The target was an AMP-binding protein from Paenibacillus, or possibly one domain of it. Its site comprised strands near the N-terminus and the neighbouring helices and loops.

Target sequence: TPEATAVVYEDKQLSYGELNEQANRLACTLREGGIGGESIVGILADRSVDLLVGVMAVWKAGGAYVPLDPEYPSERIRFMLEDSGATVLLTQTHLQDQAQAWLAEDSALQSVRCLCLDDEKSYTGDGANGPDV

Starting 68-residue minibinder: SEILYLYDMLLIVPDEDSGELKVYDVAVAYSKENKSAFVFFAVDEDGDPVSRKMEDKLEKAAVKILSQ

Structure prediction before any mutation:
């Protein structure tokens, strides 16, 4: 079966070095928070550079991620978080209040830590090397 | 130095489980220098996320298309 045709749209261009440094710093924060080889991180973010950084950071920390589309119904997002066993939720500041409300309302999710991809506080690690994995 | 190009793509490839051609809505970070792709968003026709194995297949398909 042939590889198929695509509709392709170029969005933007990025420096890999800058992206890699951001991902390294976030990965260090994730490791400090206990993310490792058996850990699941939920990522609730718009399709964006933030999402890319988040996915890269989870990989660098040695964990796995569960993508959560902000346009999913809230019940579906909560189910996916519960089913995955995620211990950290990466999101964006414009989604944070809604996400925190979901975590607080669900007894199974009250221990999930929430971090924002667009908050400088999430980027406290070493940009050059990332965590030791 | 190295520049990544972000692409939104609709890719038609065989489904991992069924083998049927299905459409995937994908976001890709592509390196023209390394001819490599990193899929950071992918959903199937129902809007459901894909497996890591399926993401790998989509990355290979993306490289084939984007490197031409």
């Amino acid at each position: 079966t042939p590889e198929a045709t695509a509709v392709v749209y170029e969005d933007k261009q990025l420096s890999y070095g800058e992206l890699n440094e951001q991902a390294n710093r976030l990965a260090c924060t994730l490791r400090e928070g206990g993310i490792g080889g058996e850990s699941i991180v939920g990522i609730l973010a718009d399709r964006s550079v933030d999402l890319l950084v988040g996915v890269m950071a989870v990989w660098k920390a040695g964990g796995a991620y569960v993508p959560l589309d902000p346009e999913y119904p809230s019940e579906r997002i909560r189910f996916m978080l519960e089913d995955s066993g995620a211990t950290v939720l990466l999101t964006q500041t414009h989604l944070q209040d809604q996400a925190q409300a979901w975590l607080a309302e669900d007894s199974a999710l009250q221990s999930v830590r929430c971090l924002c991809l667009d908050d400088e506080k999430s980027y406290t690690g070493d940009g050059a090397n990332g965590p030791d994995v | 130095s190295e520049i990544l190009y972000l692409y939104d793509m609709l890719l038609i490839v065989p489904d991992e489980d069924s083998g049927e051609l299905k459409v995937y809505d994908v976001a890709v970070a592509y390196s023209k220098e390394n001819k490599s792709a990193f899929v950071f968003f992918a959903v199937d026709e129902d809007g459901d996320p894909v497996s890591r194995k399926m993401e790998d297949k989509l990355e290979k398909a993306a490289v084939k298309i984007l490197s031409q």

The binder's first strand paired with the target's backbone, while its second and third strands faced target Arg47 and a hydrophobic helix. All structures and binding outcomes here were computed predictions, not measurements.

## Variant 1

The binder bearing tyrosine 5 to serine, leucine 6 to asparagine and valine 43 to phenylalanine was predicted to greatly underperform the starting design. Tyr5 had rested against target Gln13 and Leu6 against target Lys12 and Leu14, while Val43 grazed target Tyr72. No reliable pose emerged, so lost first-strand packing was only a possible cause.

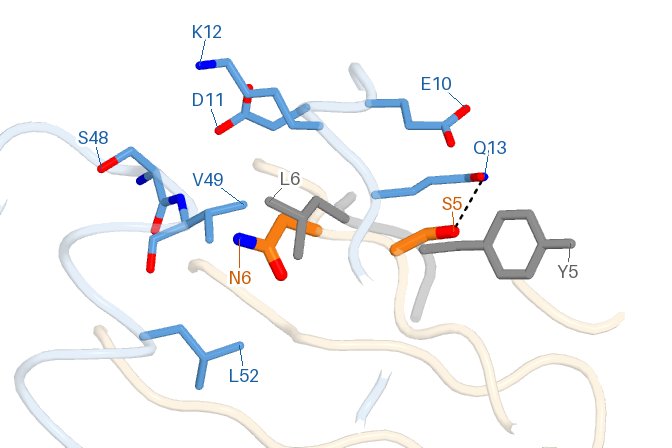
Leucine 6 to asparagine and tyrosine 5 to serine near target Lys12 and Gln13, with old side chains gray, new ones orange and target residues blue. The close-ups each come from a single predicted structure, whose polar contacts are dashed; the text follows the consensus of the predictions, so the two can differ.

## Variant 2

For glutamate 2 to tyrosine, alanine 29 to lysine and glutamate 55 to leucine, the computed verdict was much worse binding. Loop residue Glu2 had contacted target Tyr16, second-strand Ala29 had touched target Leu52, and helical Glu55 had hydrogen-bonded to target Tyr65. The variant could not be placed confidently; a long, charged lysine may have suited the leucine surface poorly.

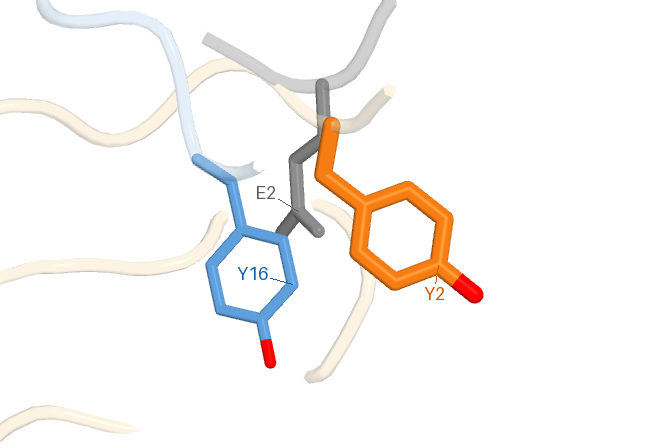
Glutamate 2 to tyrosine beside target Tyr16.

## Variant 3

With leucine 21 to methionine and phenylalanine 40 to leucine, predicted binding deteriorated sharply. Second-strand Leu21 had only brushed target Pro2, whereas third-strand Phe40 had nestled against target Leu51, Leu52 and Val55. Poorer filling of this hydrophobic patch seemed the likelier cause, though no dependable structure showed it.

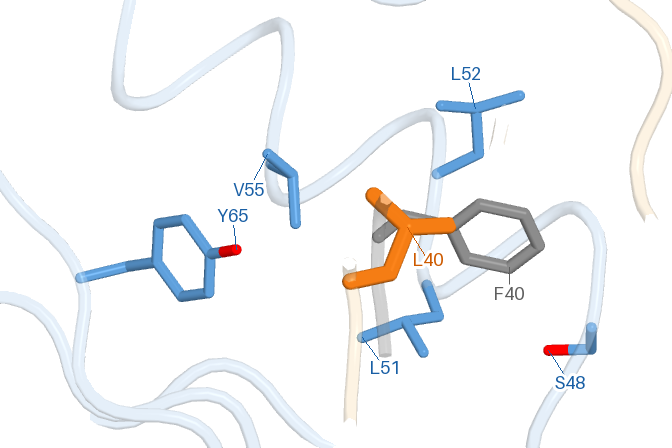
Phenylalanine 40 to leucine near target Leu51, Leu52 and Val55.

## Variant 4

Benchmarked against the starting design, the variant with tyrosine 5 to lysine, phenylalanine 40 to glutamate and aspartate 48 to serine ranked far lower for predicted binding. Its pose was uncertain. Glutamate would bring a charge to the hydrophobic patch, and serine could not keep the salt bridge from loop residue Asp48 to target Arg76.

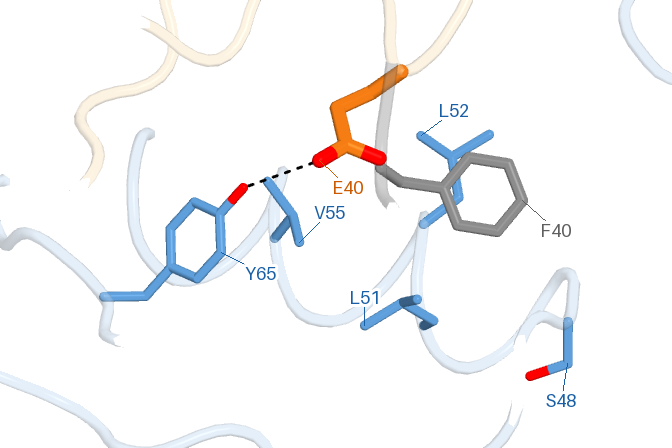
Phenylalanine 40 to glutamate near target Leu51, Leu52 and Val55.

## Variant 5

Grafting tyrosine 5 to glutamine, aspartate 8 to glutamate and valine 26 to isoleucine onto the starting design loosened its modelled grip. Gln5 still touched target Gln13. First-strand Glu8 kept the salt bridge to target Arg47 but lost backbone pairing with target Tyr9, and second-strand Ile26 lost the backbone hydrogen bond to that arginine. Packing by binder Leu6 and Leu10 also diminished, suggesting a less well seated first strand.

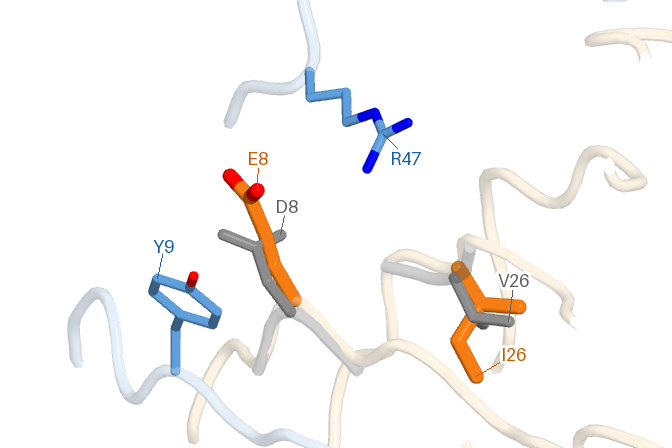
Aspartate 8 to glutamate and valine 26 to isoleucine with target Tyr9 and Arg47.

## Variant 6

The binder bearing proline 49 to phenylalanine and lysine 64 to glutamate was predicted to outperform the starting design, and both mutations were kept. Loop residue Pro49 had touched target Pro67 and Met80; Phe49 lay across target Pro67, Leu68, Asp69 and Tyr72. Helical position 64 stayed peripheral, so the broad aromatic ring was the likelier contributor, although binder Ile65 also gained contact with target Thr5.

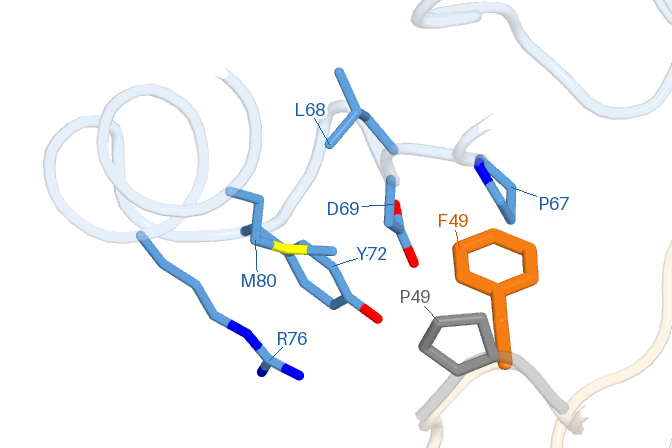
Proline 49 to phenylalanine among target Pro67, Leu68, Asp69, Tyr72 and Met80.

## Variant 7

For leucine 11 to valine and aspartate 25 to leucine, the computed verdict was far worse binding than the best design so far. First-strand Leu11 had only skimmed target Thr5 and Ala6, but second-strand Asp25 had formed a salt bridge with target Arg47. Removing that charge plausibly mattered more, though the complex could not be modelled reliably.

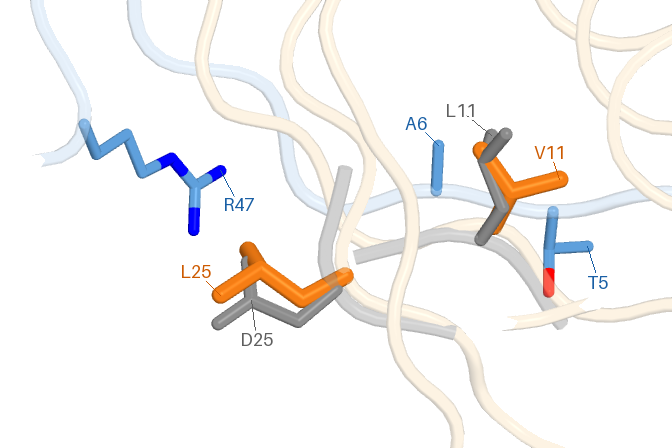
Aspartate 25 to leucine and leucine 11 to valine, laid onto the earlier pose, with target Thr5, Ala6 and Arg47.

## Variant 8

With glutamate 2 to leucine and phenylalanine 38 to tryptophan, predicted binding deteriorated greatly. Leu2 preserved the contacts with target Tyr16. Third-strand Trp38 still met target Leu52 and Val55 but exchanged target Trp59 for Met56, and binder Ala29 and Ile65 lost contact with target Leu52 and Ala4, respectively. The larger ring may have displaced its neighbours, but these shifts did not clearly explain so large a decline.

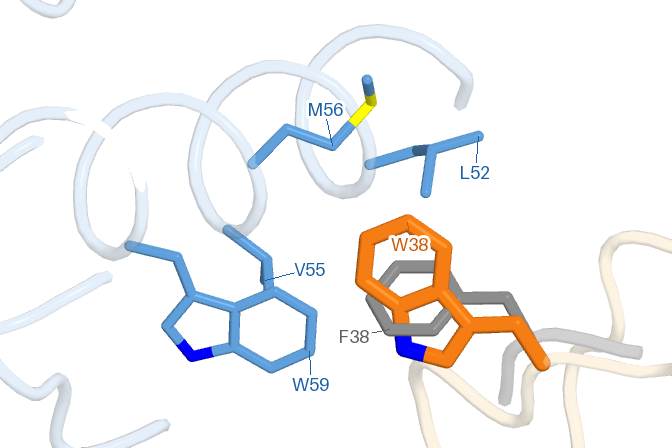
Phenylalanine 38 to tryptophan against target Leu52, Val55, Met56 and Trp59.

## Variant 9

Against the best design so far, the variant with tyrosine 5 to threonine and isoleucine 12 to threonine ranked higher for predicted binding and was carried forward. Thr5 still lay against target Gln13, now hydrogen-bonded to it, and also touched target Glu10. Thr12 retained backbone pairing with target Thr5. The new bond, from a residue well suited to strands, may have explained the gain.

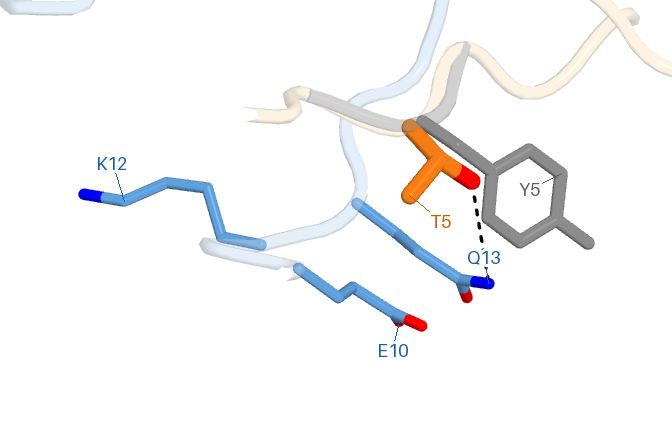
Tyrosine 5 to threonine beside target Glu10, Lys12 and Gln13.

## Variant 10

Adding alanine 27 to leucine and alanine 61 to proline to the best design so far greatly loosened its predicted grip. Second-strand Ala27 had sat against target Arg47, and helical Ala61 had grazed target Ala4. Without a trustworthy pose, crowding of the arginine and disruption of the helix by proline both remained possible.

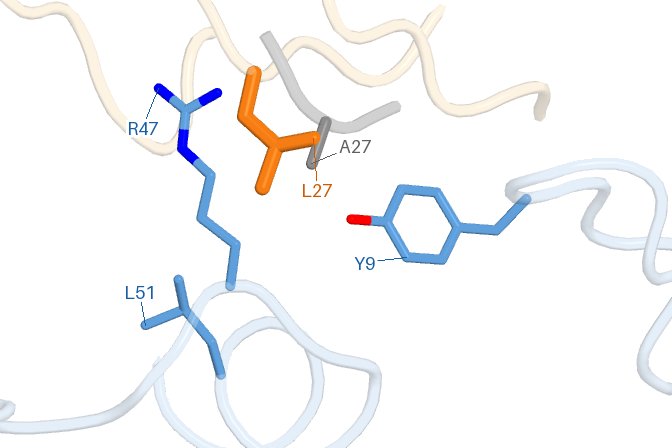
Alanine 27 to leucine near target Tyr9, Arg47 and Leu51.

## Variant 11

The binder bearing leucine 4 to asparagine and proline 14 to leucine was predicted to fall far short of the best design so far. In the first strand, Leu4 had paired with target Leu14 and leaned on target Tyr16, while Pro14 scarcely reached target Pro2. Placement was uncertain, but polar asparagine probably made a poorer partner for the tyrosine ring.

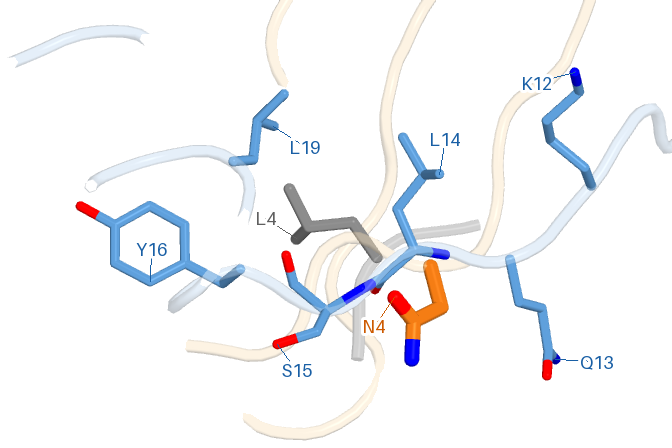
Leucine 4 to asparagine, laid onto the earlier pose, near target Leu14, Tyr16 and Leu19.

## Variant 12

For leucine 10 to valine and leucine 11 to proline, the computed verdict was much weaker binding. Leu10 had paired with and packed against target Val7, while Leu11 made little contact. No credible pose resulted, perhaps because proline, with its restricted backbone and missing amide hydrogen, distorted the pairing strand.

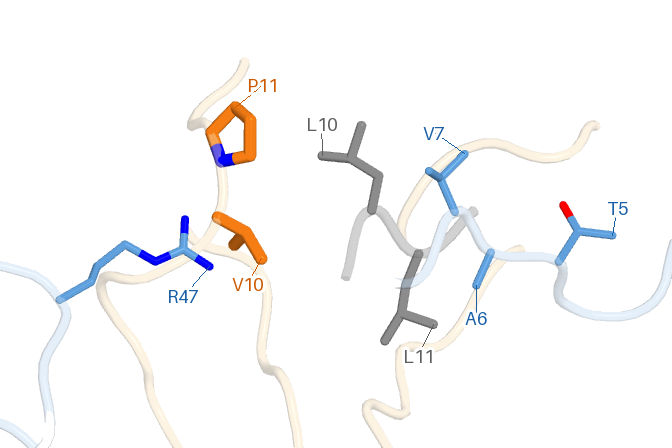
Leucine 10 to valine and leucine 11 to proline, laid onto the earlier pose, along target Thr5, Ala6 and Val7.

## Variant 13

With leucine 6 to valine and phenylalanine 40 to isoleucine, expected binding deteriorated steeply. Leu6 had rested on target Lys12 and Leu14, and Phe40 on target Leu51 and Leu52. Both replacements were hydrophobic but smaller and beta-branched, suggesting that size and shape mattered, although no secure pose was available to check this.

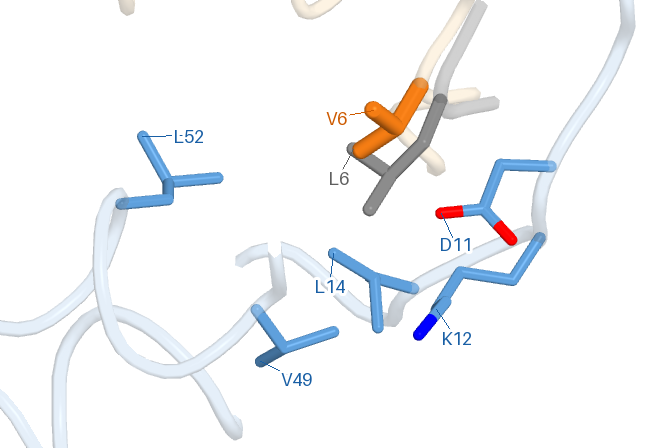
Leucine 6 to valine near target Lys12, Leu14, Val49 and Leu52.

## Variant 14

Benchmarked against the best design so far, the variant with alanine 27 to serine, phenylalanine 41 to tyrosine and aspartate 48 to asparagine ranked higher for predicted binding, and all three were retained. Ser27 hydrogen-bonded to target Arg47, which alanine had merely touched. Third-strand Tyr41 preserved packing with target Arg47 and Leu51, and Asn48 replaced the salt bridge to target Arg76 with a hydrogen bond. Binder Phe38 also regained target Met56. The serine hydroxyl may have helped, but no mutation was isolated.

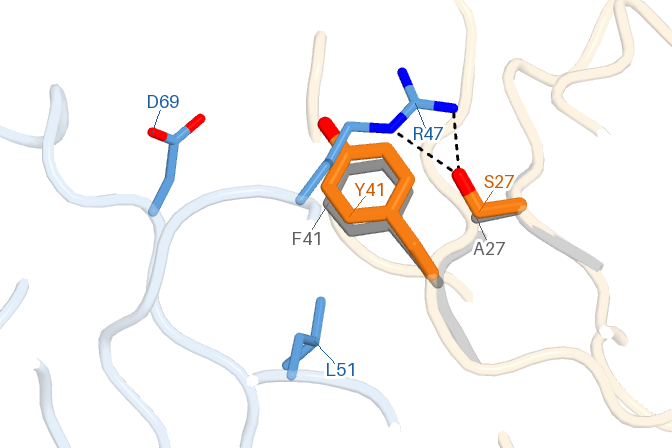
Phenylalanine 41 to tyrosine and alanine 27 to serine with target Arg47, Leu51 and Asp69.

## Variant 15

Grafting leucine 4 to methionine, leucine 11 to valine and serine 27 to asparagine onto the best design so far left its modelled grip about the same, and none was kept. Met4 additionally reached target Leu19, Val11 stayed peripheral, and Asn27 still hydrogen-bonded to target Arg47. Any gain may have been offset as binder Asp8 and Val26 lost their bonds to that arginine, and binder Thr5 its bond to target Gln13.

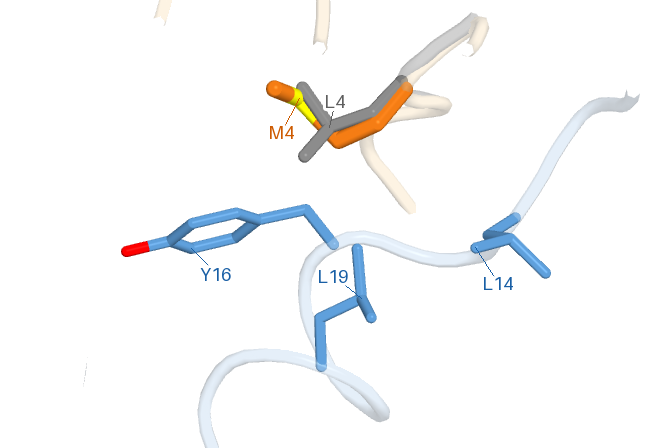
Leucine 4 to methionine among target Leu14, Tyr16 and Leu19.

## Variant 16

The binder bearing valine 26 to asparagine, tyrosine 41 to tryptophan and alanine 61 to tyrosine was predicted to greatly underperform the best design so far. Asn26 lost the backbone hydrogen bond to target Arg47, while Trp41 kept its partners and Tyr61 pressed against target Ala4. Binder Glu2, Thr5 and Leu6 also lost contacts, hinting that the added bulk shifted the interface.

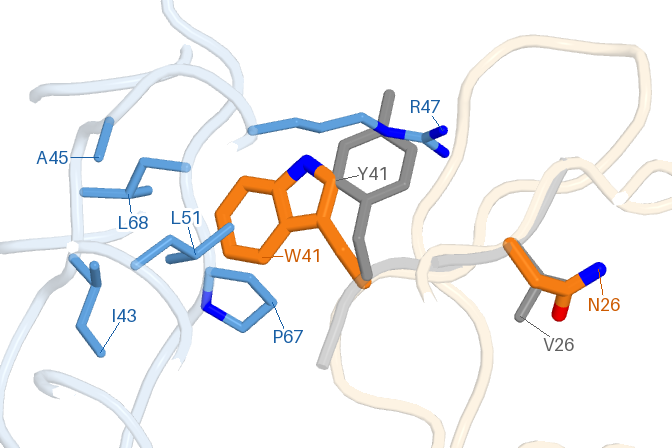
Tyrosine 41 to tryptophan and valine 26 to asparagine near target Arg47, Leu51 and Pro67.

## The resulting design

Variant 14 was the best overall, with far better predicted binding than the start. It combined the mutations of variants 6, 9 and 14.

Final sequence: SEILTLYDMLLTVPDEDSGELKVYDVSVAYSKENKSAFVFYAVDEDGNFVSRKMEDKLEKAAVEILSQ

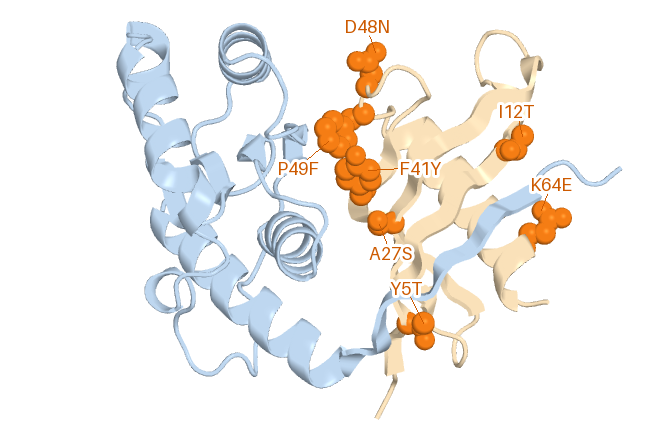
The final complex, with the target pale blue, the binder pale orange and side chains that differ from the start as orange spheres.

The predictions favored a binder whose residues 2 to 12 paired with the target's backbone, with leucine or methionine at 4, leucine at 6, aspartate at 8 and threonines at 5 and 12. Around target Arg47, they favored the binder's acidic Asp8 and Asp25, the backbone of Val26, a small polar residue at 27 and tyrosine or phenylalanine at 41. Binder phenylalanines at 38 and 40 suited the target's hydrophobic helix, and another at 49 covered the target's Pro67 loop. Neutral asparagine at binder position 48 sufficed to engage target Arg76.

Because mutations always came in groups, these preferences were inferences. The predictions argued against new prolines in the binder's pairing strand or helix, smaller side chains at 6 or 40, charges facing the hydrophobic patch, loss of the acid at 25, and tryptophan at 38 or 41.